# Side-chain requirements for a minibinder against an Escherichia coli Rpn family nuclease

The site poses a problem of mixed chemistry: a binder must satisfy the backbone hydrogen bonds of an exposed strand edge while covering hydrophobic side chains interspersed with charged ones. The target is an Rpn family recombination-promoting nuclease/putative transposase from Escherichia coli, possibly a single domain of it. Every structure here is a model, and every gain, loss or lack of change is estimated by computation rather than measured.

Target sequence: YIYALTEHQSSADRFMALRMMHYVLAIMYRHLKTHNQAPVVIPVLFYHGEPSPYPYSLNWPDCLDDPALGRELYGEGKPPRVIDVGLLDDEGIRCYQQMAALMLLMKVRQRKGDLMVQ

Starting binder: MPEYKKQLMKIISERMVNAEDYGLNPERGEFLWPFSPKDIKEMLQILKDNGIITSKDKKEQYKTLIEAIADVVSIIAFYLFLLMKAKKKLNQ

Predicted complex (target, then binder):
């Protein structure tokens, strides 16, 4: 199993990397309980706030009081992918809007419940 | 948009689950997609058929798969952001 996780944020959080780790672990433990296996979880941060670019490290040991000691003890993982709306140029925004229209034609939204704005 | 991403999007978009079952909250922008071993096999085959995966090294194949999943999920995240923003505007 592989999971993908998105977290949408309108404001910057100094401890966002730690919070993302918490969600990743919650998914892993839930899956472990039901499947007796720990899955890989792909984290994505969707940031649409100010300031832009996102101002804090998303490498979770950097959230610790002693980041160098944390990296020594735990190693350093790959941080989550960040989609920063403030860094998209007009072409990038247009590209995402076209892809969203394609998703609507493919009826992706039909299983999302009450998100019927189109 | 490249054809292989459209093919991946059909698979990925159908796998979204209720995040509340995992202790997450979709109203706070928390969304989740599980992919079974069958889904992974299908997505790997799409990437191979489209020339995106050419390596025989399984570690490199899975790295490419993870990046492709992240790419498509980012597009879906943008779509969800637009829907949430539009819903908020209507409720004002």
């Amino acid at each position: 199993y592989i999971y993908a996780l998105t977290e949408h944020q309108s404001s910057a959080d100094r401890f966002m990397a730690l919070r993302m780790m918490h969600y990743v672990l919650a998914i892993m433990y839930r899956h472990l309980k039901t499947h007796n296996q720990a899955p890989v979880v792909i984290p994505v941060l969707f940031y649409h706030g100010e300031p832009s670019p996102y101002p804090y490290s998303l490498n979770w040991p950097d959230c610790l009081d002693d980041p160098a000691l944390g990296r020594e003890l735990y190693g350093e993982g790959k941080p989550p992918r960040v989609i920063d709306v403030g860094l998209l140029d007009d072409e990038g925004i247009r590209c995402y809007q076209q892809m969203a229209a394609l998703m609507l034609l493919m009826k992706v939204r039909q299983r999302k419940g009450d998100l019927m704005v189109q | 948009m490249p054809e292989y991403k459209k093919q991946l999007m059909k698979i990925i978009s159908e796998r979204m689950v209720n995040a509340e079952d995992y202790g997450l909250n979709p109203e706070r922008g928390e969304f989740l997609w599980p992919f079974s071993p069958k889904d992974i096999k299908e997505m790997l085959q799409i990437l191979k058929d489209n020339g995106i995966i050419t390596s025989k090294d399984k570690k490199e194949q899975y790295k490419t798969l993870i990046e492709a999943i992240a790419d498509v999920v980012s597009i879906i995240a943008f779509y969800l952001f637009l829907l949430m923003k539009a819903k908020k505007k209507l409720n004002q």

The 92-residue binder pairs its one strand with the target's strand from Ile2 to His8. Its third helix lies across the target's sheet and a methionine-rich helix. All mutations are in the binder, and each mutant is built on and compared with the current lead, initially the starting design.

## 1. Positions 10 and 13

Lysine 10 to glutamate with serine 13 to alanine has a neutral predicted effect. Both lie in the first helix and only graze the target, position 10 near its Met106 and position 13 near its Val108 before and Lys107 after. Such marginal contact may explain why even a charge reversal is tolerated. Neither mutation is kept.

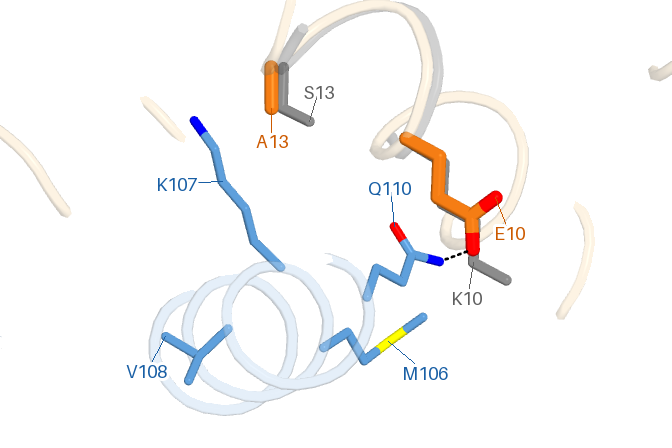
Lysine 10 to glutamate and serine 13 to alanine near target Met106, Lys107, Val108 and Gln110, with old side chains gray, new ones orange and target residues blue. Only one of the repeated predictions is pictured each time, with dashes for its possible hydrogen bonds; the description keeps to bonds found in a majority of the models.

## 2. Positions 35 and 80

With phenylalanine 35 to tyrosine and leucine 80 to lysine, the mutant ranks level with the current lead, which stays. Either ring at strand position 35 packs against target Ile2, and the backbone pairing survives. Position 80, in the third helix, only brushes target His8 with either side chain.

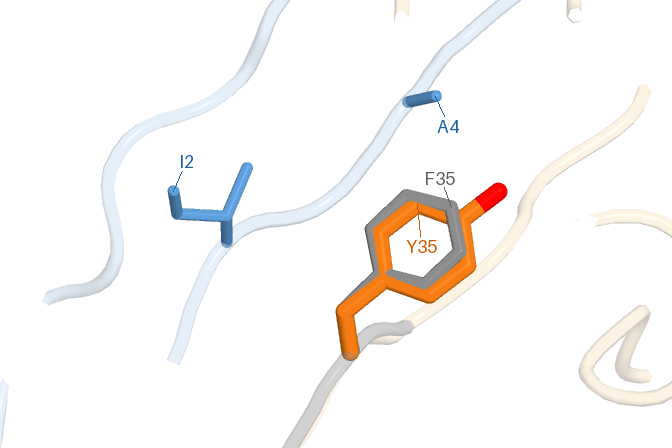
Phenylalanine 35 to tyrosine beside target Ile2 and Ala4.

## 3. Positions 34 and 86

Proline 34 to arginine with alanine 86 to leucine is predicted to bind better, and becomes the current lead. The contacts do not explain the gain: arginine packs against target Tyr1 and Tyr3 as proline did, and position 86, in the third helix, has no steady contact in either form. Arginine generally suits a strand better than proline and can lie along aromatic rings, but neither mutation is tested alone.

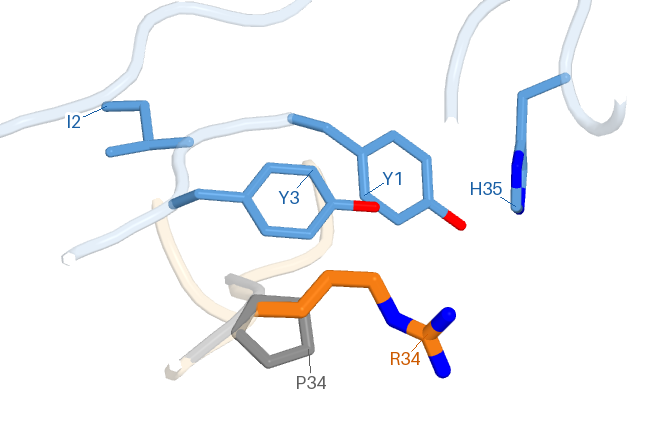
Proline 34 to arginine among target Tyr1, Ile2, Tyr3 and His35.

## 4. Positions 34 and 78

The predicted effect of arginine 34 to tryptophan with phenylalanine 78 to valine is negative, so both are dropped. Tryptophan keeps the two target tyrosines and adds target His35. In the third helix, Phe78 packs against target Phe46, Tyr96 and Gln97, whereas valine no longer reaches Gln97. A less well filled hydrophobic patch is a plausible cause, although the tryptophan may contribute.

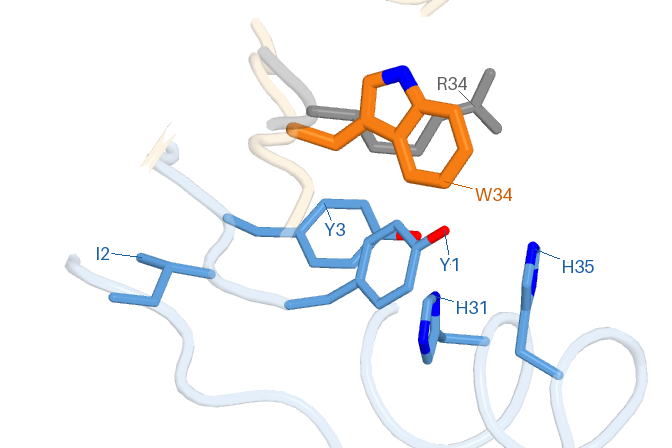
Arginine 34 to tryptophan near target Tyr1, Tyr3, His31 and His35.

## 5. Positions 31, 45 and 80

Phenylalanine 31 to tyrosine, glutamine 45 to lysine and leucine 80 to isoleucine leave the ranking about where it was and are not retained. Tyr31 preserves the strand's backbone pairing with target Thr6 and its packing on target His8. Position 45, in the second helix, makes no steady contact, while position 80 trades target Leu115 for His8 and Met116.

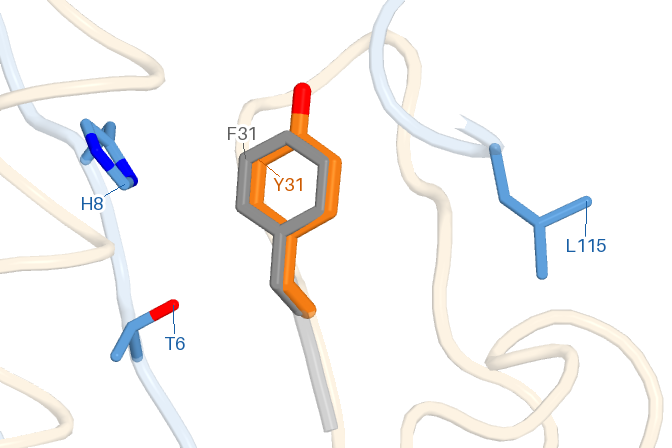
Phenylalanine 31 to tyrosine beside target Thr6, His8 and Leu115.

## 6. Positions 31, 79 and 83

A mutant combining phenylalanine 31 to tyrosine, tyrosine 79 to glutamate and leucine 83 to lysine is predicted to bind about as well as the current lead, and is set aside. In the third helix, Tyr79 covers target Ala100, Met103 and Leu104. Glutamate gives up Ala100 but forms a salt bridge with target Lys107, perhaps an even exchange. Tyr31 keeps the phenylalanine's contacts, and position 83 has no steady partner.

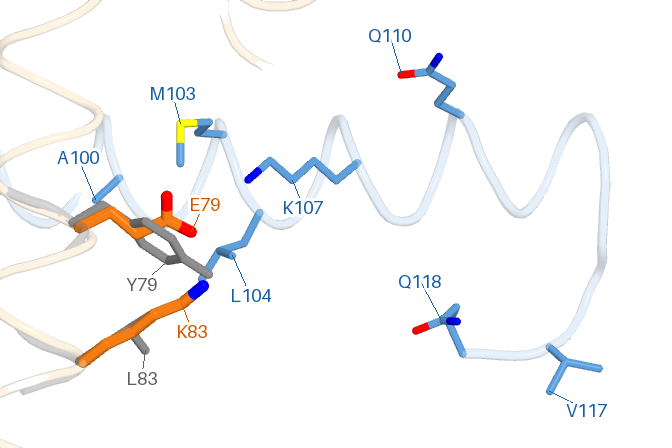
Tyrosine 79 to glutamate and leucine 83 to lysine near target Ala100, Met103, Leu104 and Lys107.

## 7. Positions 27, 79 and 86

Glutamate 27 to glutamine, tyrosine 79 to aspartate and leucine 86 to phenylalanine have no appreciable predicted effect, and the current lead stands. Loop position 27 and helix position 86 stay clear of the target. The short Asp79 packs only on target Ala100 and forms no salt bridge, which suggests that the tyrosine's wider contacts are dispensable.

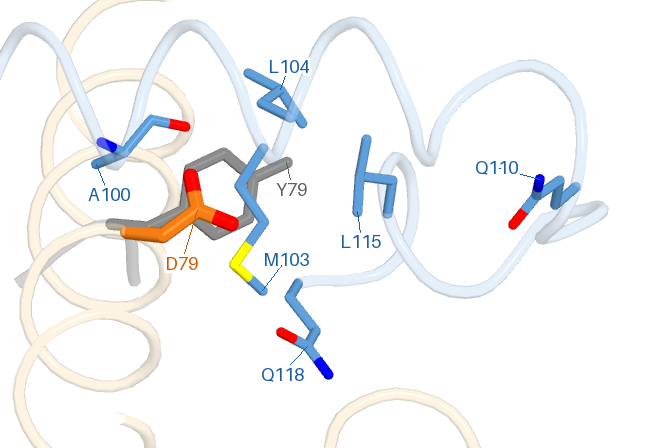
Tyrosine 79 to aspartate facing target Ala100, Met103 and Leu104.

## 8. Positions 82 and 83

Leucine 82 to histidine with leucine 83 to tyrosine ranks neither higher nor lower and is not adopted. His82 loses a faint contact with target Gln97 and Ala100, and Tyr83 gains one with target Leu115. This part of the third helix appears peripheral.

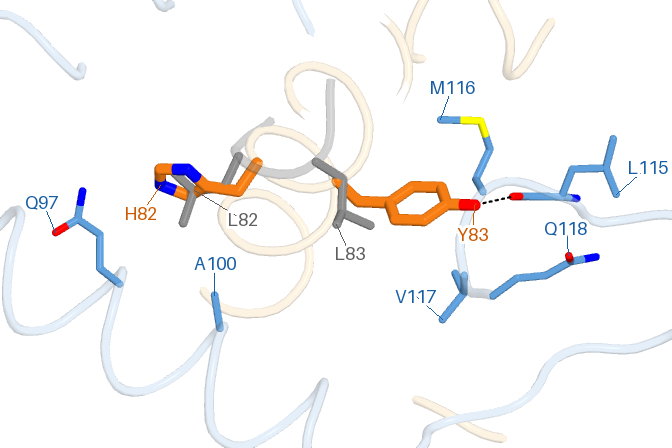
Leucine 82 to histidine and leucine 83 to tyrosine near target Gln97, Ala100 and Leu115.

## 9. Positions 30, 31 and 33

For glutamate 30 to histidine, phenylalanine 31 to tyrosine and tryptophan 33 to tyrosine, the predicted effect is positive, and all three strand mutations enter the current lead. Glu30 hydrogen-bonds to target Tyr23 but sits close to the like charge of target Glu7. Histidine hydrogen-bonds to Glu7 instead and still packs on Tyr23.

Tyr31 keeps the old contacts, and Tyr33 holds target Ala4 but loses Thr6. Elsewhere, binder Tyr62 gains packing on target Ile2. Relief of charge repulsion is the most natural explanation, though no mutant isolates it.

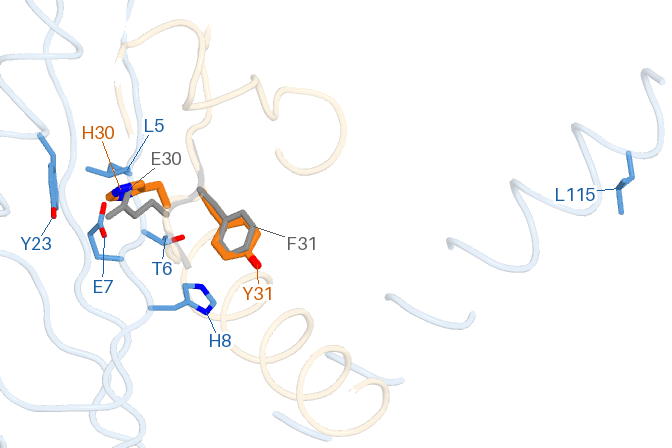
Glutamate 30 to histidine and phenylalanine 31 to tyrosine along target Thr6, Glu7, His8 and Tyr23.

## 10. Positions 61, 77 and 79

Glutamine 61 to arginine, alanine 77 to serine and tyrosine 79 to glutamate, all in the third helix, give a neutral predicted effect and are not carried forward. Ser77 keeps the alanine's packing on target Phe46 and adds hydrogen bonds to target Thr6 and His8. Glu79 exchanges target Leu104 for the Lys107 salt bridge, and position 61 makes no steady contact. The new polar bonds may only repay the cost of shedding water.

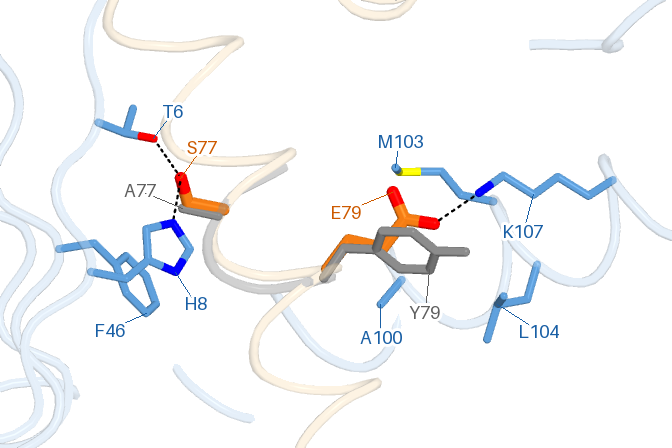
Alanine 77 to serine and tyrosine 79 to glutamate with target Thr6, His8, Phe46, Met103 and Lys107.

## 11. Positions 9, 74 and 78

Methionine 9 to phenylalanine, serine 74 to tyrosine and phenylalanine 78 to glycine yield a mutant that ranks lower and is discarded. Position 9, in the first helix, still packs on target Met103. Tyr74 keeps target Ile83 and adds packing and a hydrogen bond with target Tyr96, but Gly78 scarcely reaches target Phe46 and Tyr96. Losing the ring probably leaves a cavity, and glycine tends to weaken helices; crowding at position 74 is also possible.

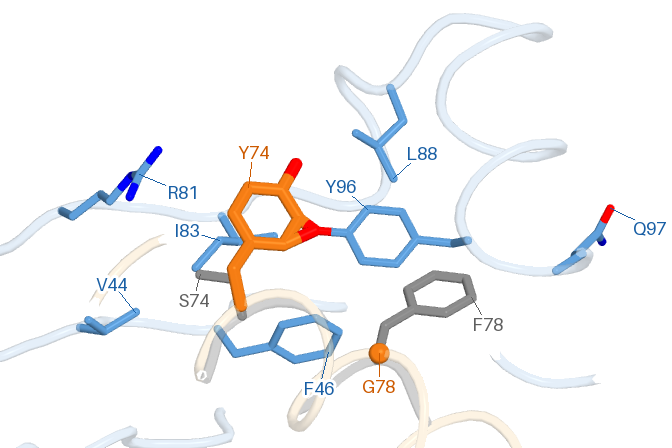
Serine 74 to tyrosine and phenylalanine 78 to glycine beside target Phe46, Ile83, Tyr96 and Gln97.

## 12. Positions 35, 74 and 79

With phenylalanine 35 to methionine, serine 74 to phenylalanine and tyrosine 79 to valine, the design is predicted to bind worse, so the current lead remains. Met35 keeps target Ile2 and adds Tyr3, while Val79 loses target Leu104. Phe74 extends from target Ile83 to Phe46 and Tyr96, both partners of binder Phe78, which trades target Gln97 for Leu88. The two rings may compete for space, though the other mutations could share the cost.

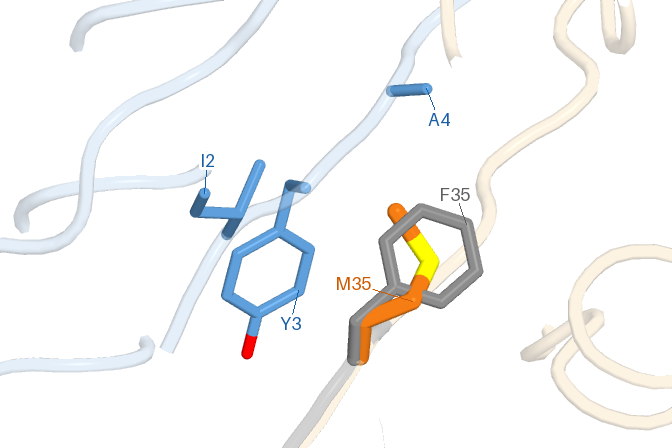
Phenylalanine 35 to methionine beside target Ile2, Tyr3 and Ala4.

## 13. Positions 57 and 77

The predicted effect of aspartate 57 to threonine with alanine 77 to serine is negligible, and neither is kept. Loop position 57 has no steady target contact. Ser77 again hydrogen-bonds to target Thr6 and His8, apparently without net benefit.

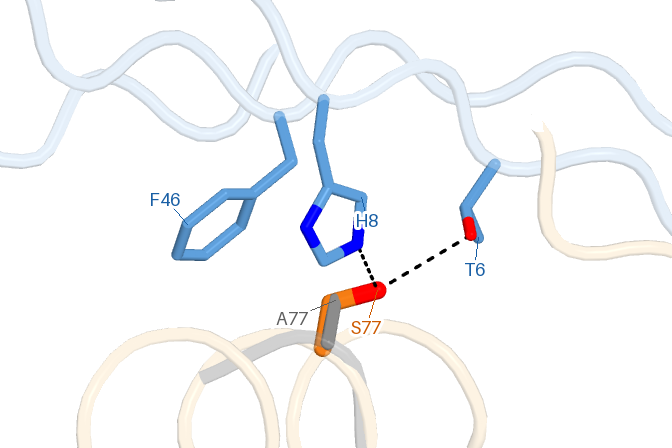
Alanine 77 to serine among target Thr6, His8 and Phe46.

## 14. Positions 9 and 32

Methionine 9 to glutamine with leucine 32 to glycine ranks lower and is rejected. Gln9 still packs on target Met103. Leu32 reaches from the binder's strand into a hydrophobic cluster of target Tyr3, Leu5 and Ile27, whereas glycine merely grazes target Ala4. The lost packing, with glycine's poor fit in strands, is the likelier cause, although the glutamine cannot be excluded.

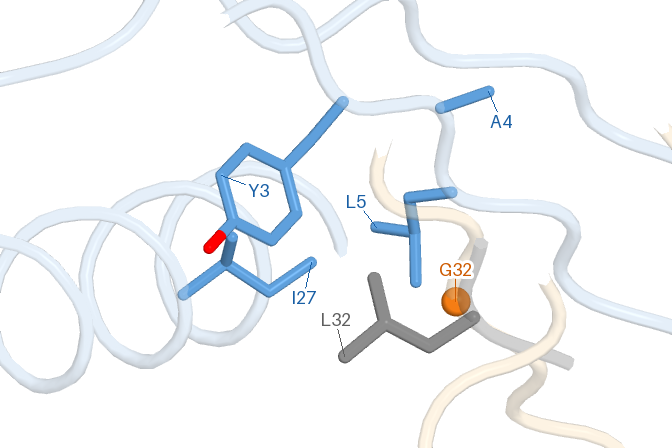
Leucine 32 to glycine facing target Tyr3, Ala4, Leu5 and Ile27.

## 15. Positions 77 and 82

Alanine 77 to serine with leucine 82 to phenylalanine is predicted to bind much like the current lead, which is retained. Serine forms the same two hydrogen bonds, and Phe82 loses only a glancing contact with target Ala100.

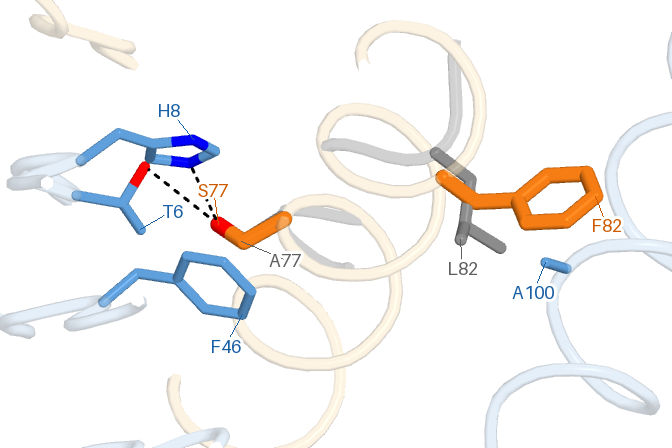
Alanine 77 to serine and leucine 82 to phenylalanine near target Thr6, His8, Phe46 and Ala100.

## 16. Positions 30, 33 and 79

After histidine 30 to glutamine, tyrosine 33 to phenylalanine and tyrosine 79 to glutamate, the ranking is essentially unchanged, and the current lead stays. Glutamine reproduces the hydrogen bond to target Glu7 and the packing on target Tyr23, suggesting that an uncharged donor matters more than the histidine ring. Phe33 keeps target Ala4, and Glu79 again swaps target Leu104 for the Lys107 salt bridge.

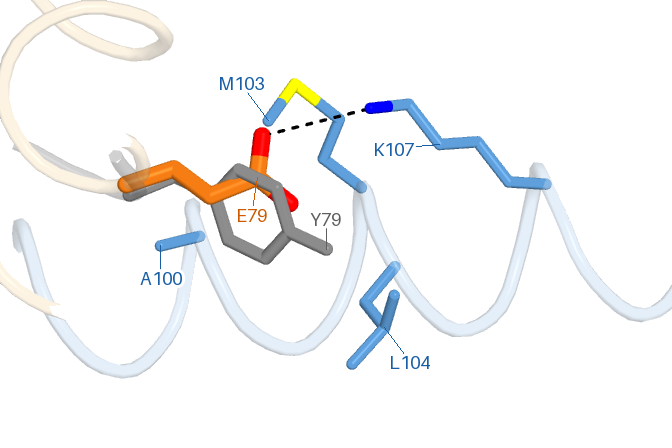
Tyrosine 79 to glutamate facing target Ala100, Met103, Leu104 and Lys107.

## 17. Positions 77 and 83

Alanine 77 to serine with leucine 83 to lysine has a neutral predicted effect and is not taken up. Serine repeats its bonds to target Thr6 and His8. Lys83 hydrogen-bonds to the backbone of target Asp114, where leucine had no steady contact, but a bond at the margin probably competes with water.

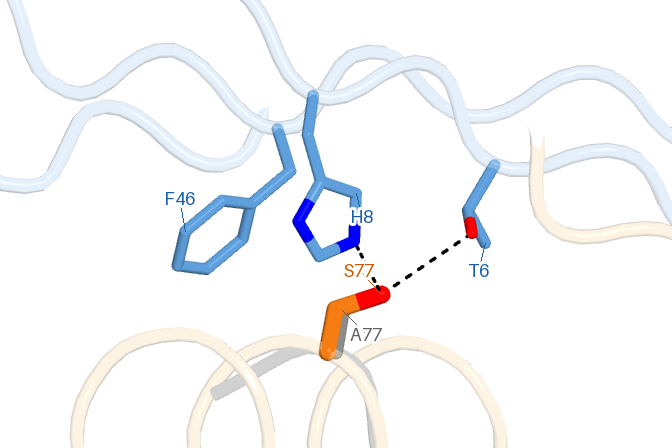
Alanine 77 to serine beside target Thr6, His8 and Phe46.

## 18. Positions 33 and 66

Tyrosine 33 to phenylalanine with isoleucine 66 to alanine ranks alongside the current lead and does not replace it. Phe33 maintains backbone pairing and packing with target Ala4, so the hydroxyl seems unnecessary. In the third helix, Ala66 nearly loses target Ile42, and binder Glu67 loses its salt bridge to target Arg81. Neither contact appears essential.

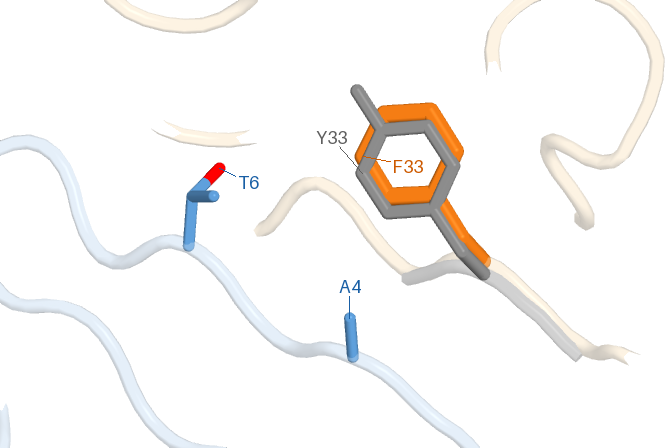
Tyrosine 33 to phenylalanine beside target Ala4 and Thr6.

## The resulting design and what the target favors

The best design is mutant 9, carrying glutamate 30 to histidine, phenylalanine 31 to tyrosine, tryptophan 33 to tyrosine, proline 34 to arginine and alanine 86 to leucine. It ranks far higher than the starting design, and its interface is predicted with confidence.

Final binder: MPEYKKQLMKIISERMVNAEDYGLNPERGHYLYRFSPKDIKEMLQILKDNGIITSKDKKEQYKTLIEAIADVVSIIAFYLFLLMKLKKKLNQ

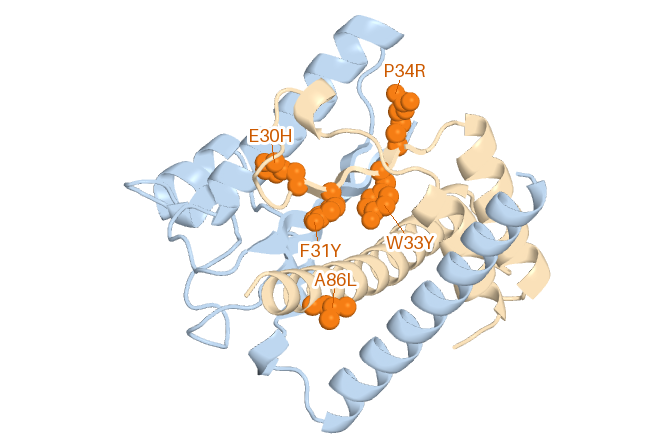
The whole final complex, with the target pale blue, the binder pale orange and the side chains that differ from the start as orange spheres.

The predictions favor a binder strand that pairs with the target's edge through the backbones of positions 29, 31, 33 and 35. Along it, they favor an uncharged hydrogen-bond donor at 30 facing target Glu7, and a substantial hydrophobic side chain at 32 against target Tyr3, Leu5 and Ile27. Phenylalanine and tyrosine both serve at 31, 33 and 35, and arginine suits 34, beside target Tyr1 and Tyr3.

In the third helix, they favor a large aromatic residue at 78 against target Phe46, Tyr96 and Gln97, with small neighbors at 74 and 77. Positions 79, 80, 82 and 83 tolerate varied chemistry, and extra polar bonds from 77, 79 or 83 bring no evident predicted gain. Because the mutations come in groups, these assignments remain inferences, but the predictions advise against an acid at 30, glycine at 32, a small residue at 78 and a bulky ring at 74.